Designing a minibinder against a DUF192 domain-containing protein

A tryptophan on a target loop is the landmark of this site, which also takes in lysines, other aromatic residues and a short helical stretch.

Target, a DUF192 domain-containing protein: MMKKLFILFSLLLLTGCTQKSQVSIKNHAFDVEIASNTAERAKGLMFRKSLDEDKGMLFIFPKQEKHSFWMKNTYIPLDIIWINEAKEIVYIQKNAQPHSGSINPDIEAKYVLEINTGLSDKYNFKLEDKVSLEGI

Starting binder, 70 residues: QDEEEEEEEEEMIDDAADLLDEAENGKSSAEEIMKKFRAMLKEYRDVIDAAFEAFLTEIAQEILEIARAQ

The two are predicted to dock like this:
């Protein structure tokens, strides 16, 4: 009985493979850290010195409403993408600068994605683009 | 930016997260958690600005909501 559970656990360790949470837009995938409670969301990417181009942070809120974002204690310049419950882009703040003030779009969202600045332009992300959330 | 101030700010955020987790896991009464929360406000007084006040208010409201559900 216990030996089957041990074998399954050992196989997972040997593969070293856990499916990471991914956000995809227009065939561009980002491996994301999840911020899903009040403290995780407030901390966000604060204090981080760098962020890989294929990495990001996905903020998940309990309900769709307006959300303010800030760049307090954030060293990495970011593109910040608001996404509604239907998983469509509803607002893009391009090039949010380190330590800049709050960003208060007059729109409701369920998710917010933070990625390195410039990628929205590089990948041509637009309002109404579909967003895919995998492993989330 | 003052490295000591940033360290204290990060510590405050992490302490607030711990209190919220304590409330969610039912480890302590709301009264105990709110006592710790108020002590935290005193401890970090010098690094709390208006943005942090809004964050801390939201944490307090969430702790109290969890307590009402219990």
């Amino acid at each position: 009985m216990m030996k089957k559970l041990f074998i399954l656990f050992s196989l997972l360790l040997l593969t070293g493979c856990t499916q990471k949470s991914q956000v995809s837009i227009k065939n561009h995938a980002f491996d994301v850290e999840i911020a899903s409670n009040t403290a995780e969301r407030a901390k966000g990417l604060m204090f981080r010195k760098s962020l890989d181009e294929d990495k990001g942070m996905l903020f998940i809120f309990p309900k769709q409403e307006k959300h303010s974002f800030w760049m307090k204690n954030t060293y990495i310049p970011l593109d910040i993408i608001w996404i509604n419950e239907a998983k469509e882009i509803v607002y893009i703040q391009k090039n949010a600068q380190p330590h800049s003030g709050s960003i208060n779009p007059d729109i409701e969202a369920k998710y917010v994605l933070e990625i390195n600045t410039g990628l929205s332009d590089k990948y041509n992300f637009k309002l109404e683009d579909k967003v895919s959330l995998e492993g989330i | 930016q003052d490295e000591e101030e940033e360290e204290e700010e990060e510590e405050m955020i992490d302490d607030a997260a711990d209190l919220l987790d304590e409330a969610e896991n039912g480890k302590s009464s709301a009264e105990e958690i709110m006592k710790k929360f108020r002590a935290m406000l005193k401890e970090y007084r010098d690094v709390i600005d208006a943005a942090f006040e809004a964050f801390l208010t939201e944490i307090a409201q969430e702790i109290l909501e969890i307590a009402r559900a219990q």

The binder's helix 1 lies against target K43, M46, F47, N73 and Y75, while helix 3 covers T38, A39, A42, W70 and K72. All structures and verdicts here come from computed predictions of the interface, with no affinity measured. Each variant is compared with the working design, the best so far, which is initially the starting binder. Replacements always refer to the binder.

1. I59→W replaces a helix 3 isoleucine that rests on target T38 and A39. The replacement is predicted to be deleterious. The variant has no reliable placement on the target, so new contacts are unknown, but an indole may be too bulky here.

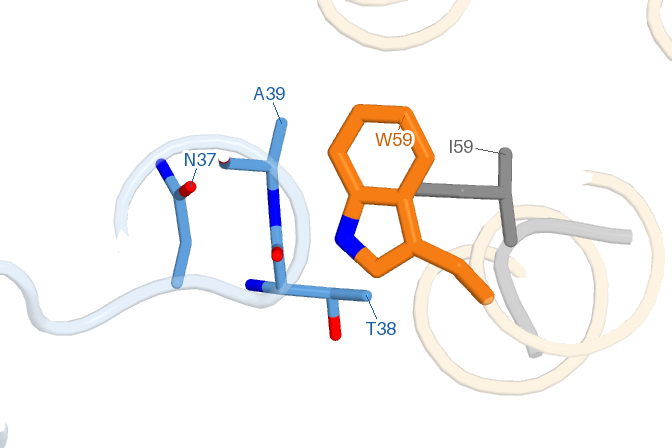
I59→W near target N37, T38 and A39, with the old side chain gray, the new one orange and target residues blue. These views use one predicted model apiece and draw its polar contacts as dashes; some don't hold up in repeat predictions, and the text doesn't count them.

2. E6→V and D49→E come together. In helix 1, E6 lies against target Y75 and hydrogen-bonds to it; loop residue D49 forms a salt bridge with target K72. Predicted binding is weaker, with no dependable complex. Valine cannot make that hydrogen bond and glutamate extends the charge farther out, so either could be responsible.

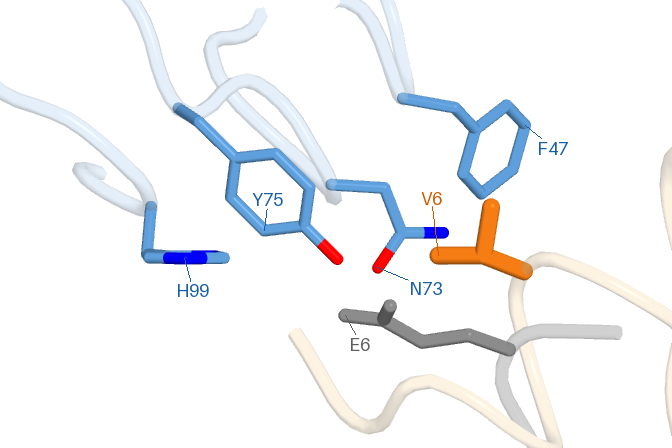
E6→V near target F47, N73 and Y75.

3. D18→E lengthens a helix 1 acid that has no persistent contact with the target. This is predicted to be neutral. Glutamate also stays out of contact, which probably explains the indifference. The working design keeps D18.

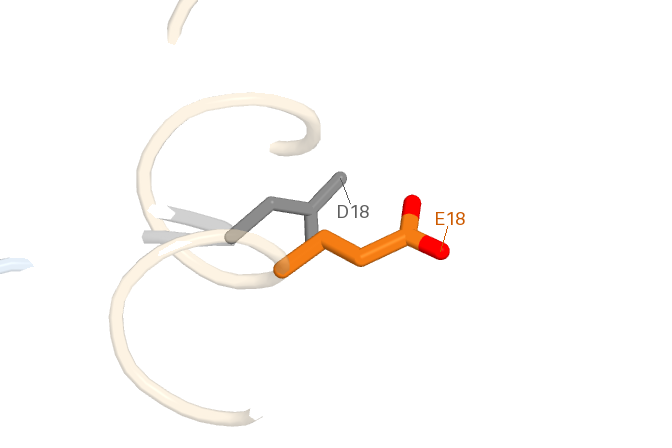
D18→E, with no target residue close enough to draw.

4. L20→N alters a helix 1 leucine that only grazes target T38. Predicted binding weakens, and the binder's position becomes uncertain. So marginal a contact hardly explains this; leucine may help hold the binder's helices together, which polar asparagine would do poorly.

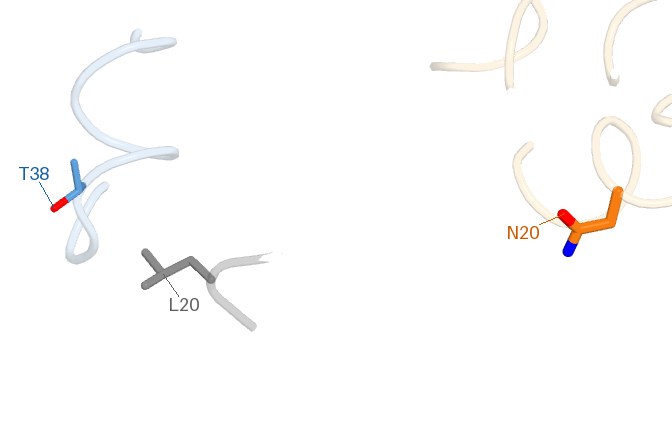
L20→N beside target T38.

5. E9→H swaps out the helix 1 glutamate that hydrogen-bonds to target N73. The prediction is deleterious, with no trustworthy bound arrangement. Histidine can form hydrogen bonds, but perhaps lacks the reach or charge needed here.

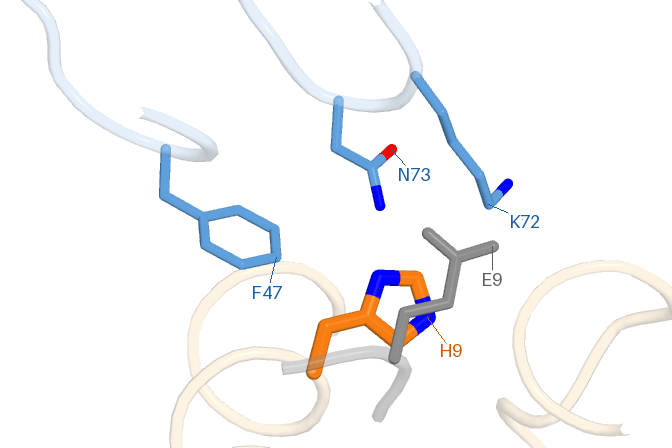
E9→H near target F47, K72 and N73.

6. E9→K and E10→Y change neighbouring helix 1 acids. E9 bonds to target N73, while E10 lies against K43 and F47 and forms a salt bridge with K43. The pair gives weaker predicted binding and no settled complex. Removing negative charge and adding positive charge near target lysines is a plausible cause, though the two effects cannot be separated.

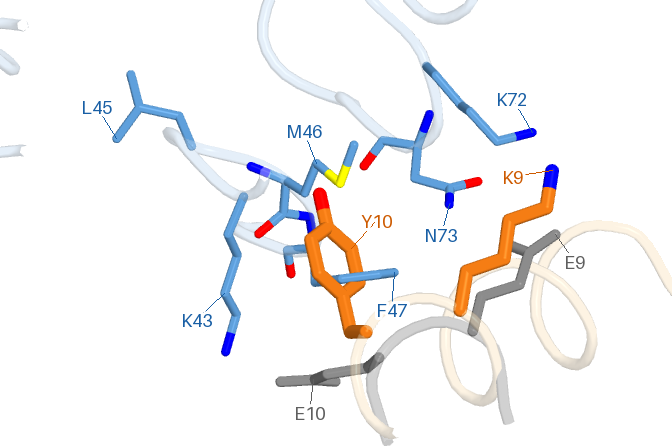
E9→K and E10→Y near target K43, F47, K72 and N73.

7. L20→M is paired with F55→Q. L20 brushes target T38, and F55, in helix 3, covers T38, A39 and A42. Together they are predicted to be deleterious, and the variant cannot be placed reliably. Losing the ring over those small side chains seems the likelier cause, but methionine may contribute.

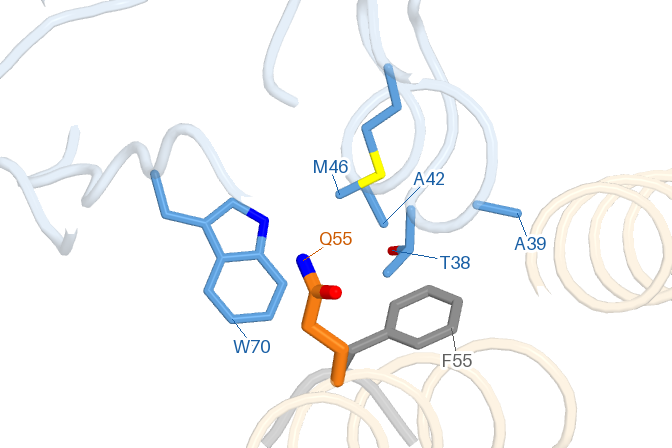
F55→Q near target T38, A39 and A42.

8. E62→D shortens the helix 3 acid that hydrogen-bonds to target T38. Predicted binding is weaker, leaving the bound geometry unresolved. The charge is unchanged, which suggests that glutamate's extra methylene is needed for reach, or that aspartate suits the helix less well.

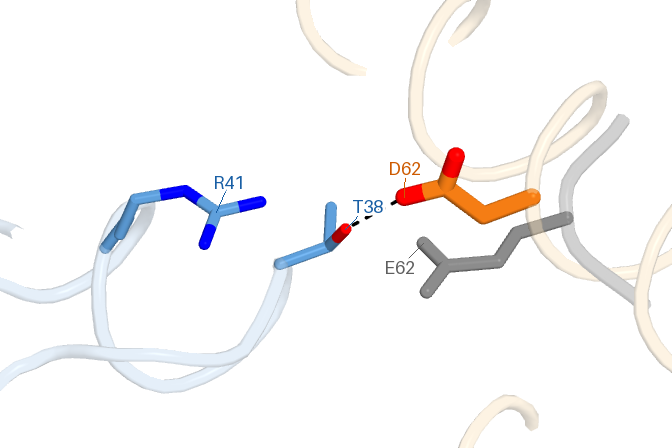
E62→D near target T38 and R41.

9. F52→Q replaces a helix 3 ring that sits against target W70 and K72. This is predicted to be deleterious, and no convincing complex emerges. A flexible amide probably cannot match an aromatic face against the indole and the lysine's hydrocarbon stem.

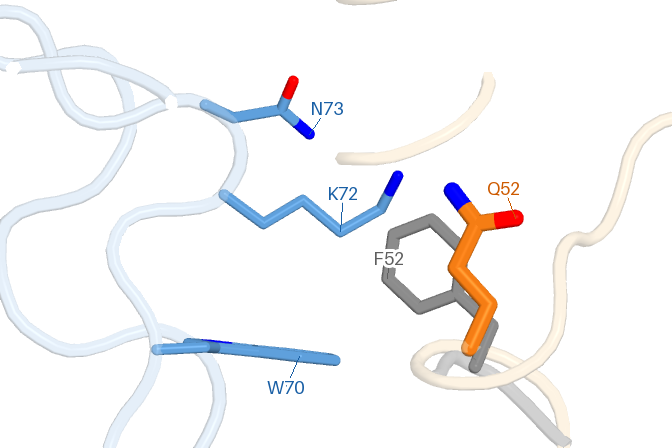
F52→Q near target W70, K72 and N73.

10. D49→E is combined with A51→L. D49 pairs with target K72, and A51, in helix 3, touches W70. The combination weakens predicted binding, with no dependable placement. Leucine's shape may fit poorly, or the longer acid may misalign the salt bridge. D49→E also appears in variant 2, making it a suspect, but it is never tested alone.

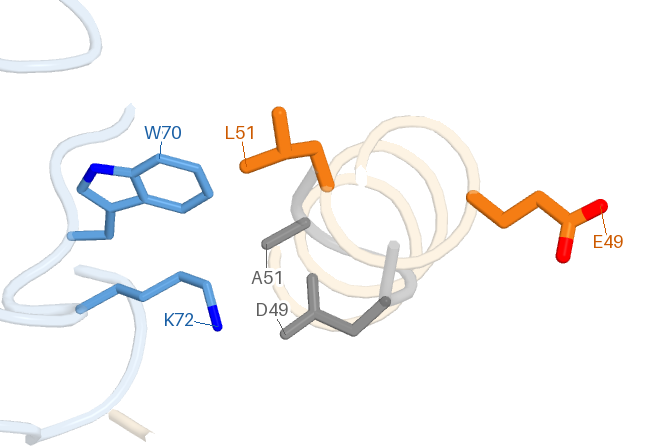
D49→E and A51→L near target W70 and K72.

11. F52→E puts an acid in place of the ring against target W70 and K72. Predicted binding is weaker, and the complex is again ill defined. Together with variant 9, this suggests that a possible charge pair with K72 cannot make up for lost aromatic packing.

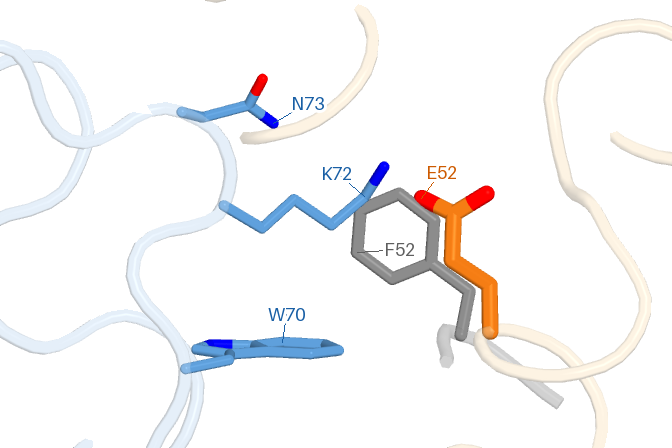
F52→E near target W70, K72 and N73.

12. E58→W enlarges a helix 3 residue that leans on target T38. The replacement is predicted to be deleterious. Without a reliable bound structure the cause is unclear, although a rigid indole may crowd this spot.

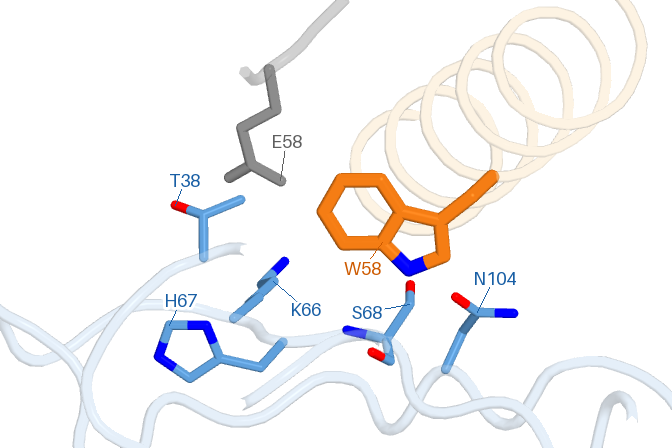
E58→W near target T38, K66, H67 and S68.

13. R45→A accompanies F52→Y. Loop residue R45 has no lasting target contact, whereas F52 lies against target W70 and K72. The pair is predicted to be beneficial and enters the working design. A45 remains out of contact; Y52 keeps the ring's packing and adds a hydrogen bond to target N73. That bond is an appealing explanation, but removing arginine's positive charge could also help, and neither replacement is isolated.

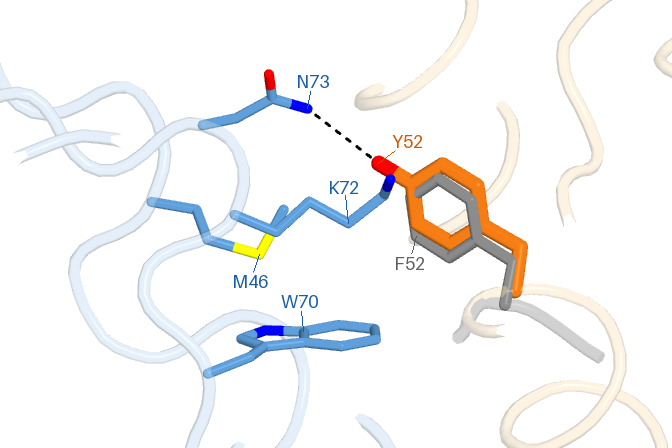
F52→Y near target M46, W70, K72 and N73.

14. A51→D introduces an acid where alanine touches target W70. Predicted binding is stronger, and D51 is carried forward. It keeps the W70 contact and now also lies against K72, forming a salt bridge. The likely advantage is a compact side chain that joins binder D49 in complementing that lysine.

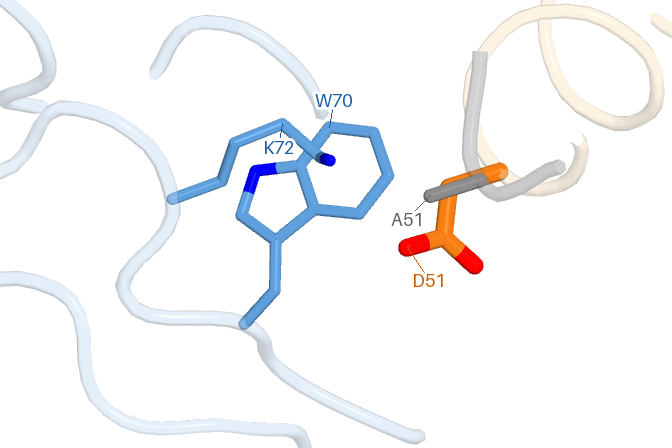
A51→D beside target W70 and K72.

15. I13→F enlarges the helix 1 residue nestled against target K43, M46 and F47. The change is predicted to be beneficial, so the working design takes F13. The ring retains those partners and reaches A42, probably filling this largely nonpolar patch better. Elsewhere, binder E6 gains a salt bridge with target K49, L20 settles against T38 and D21 hydrogen-bonds to N37, while F55 loses touch with T38. A small shift of the whole binder may therefore be part of the gain.

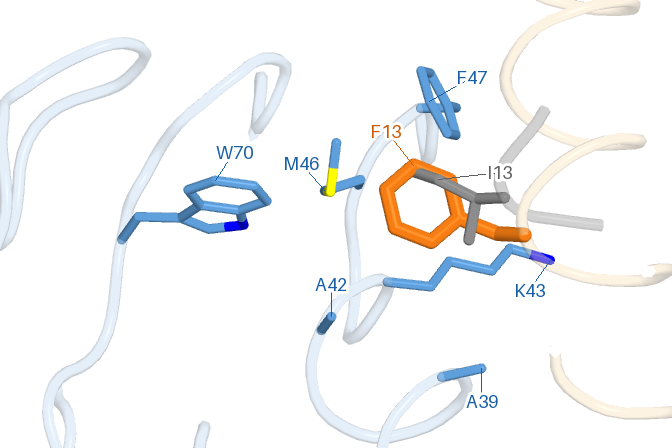
I13→F among target A42, K43, M46 and F47.

16. I59→L moves the branch point of the side chain resting on target T38 and A39. Predicted binding is weaker, so I59 stays. Leucine only skims T38 and leaves A39. Binder F55 regains T38 and E62 bonds to its backbone, but the E6 salt bridge to K49, the L20 packing on T38 and the D21 bond to N37 disappear. As tryptophan also does worse here, isoleucine's particular shape seems to help seat the binder.

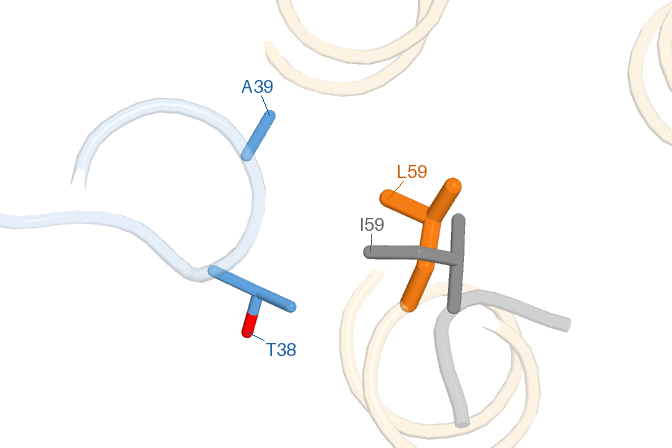
I59→L beside target T38 and A39.

The best design overall is variant 15, carrying I13→F, R45→A, A51→D and F52→Y. Its predicted binding is far stronger than the starting binder's, and its interface is modelled with confidence.

Final binder: QDEEEEEEEEEMFDDAADLLDEAENGKSSAEEIMKKFRAMLKEYADVIDADYEAFLTEIAQEILEIARAQ

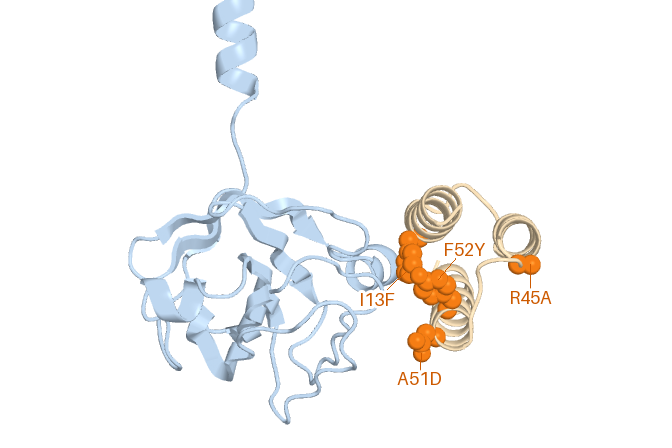
The final complex, with the target pale blue, the binder pale orange and side chains that differ from the start as orange spheres.

For this target, the predictions favor aromatic packing surrounded by well-placed acids. Binder F13 fills the patch formed by target A42, K43, M46 and F47. Binder position 52 needs a ring against target W70 and K72, with tyrosine also reaching M46 and N73. On the target's helix, binder F55 covers A39 and A42, I59 fits T38 and A39, and L20 meets N37 and T38.

Around that core, the favored design answers target lysines with acids: binder D49 and D51 for K72, E10 and D14 for K43, and E6 for K49. Binder E6, E9, D21 and E62 hydrogen-bond to target Y75, N73, N37 and T38, respectively, although D21 also sits near the like charge of target E40.

The predictions argue against glutamine or glutamate at binder position 52, tryptophan at 58 or 59, asparagine at 20 and histidine at 9. Replacements at 6, 10, 49 and 55 lose only in pairs, so the case for leaving those positions alone is less direct. Even conservative swaps deserve caution at the interface: E62→D and I59→L both weaken predicted binding, whereas D18→E, out of contact with the target, is neutral.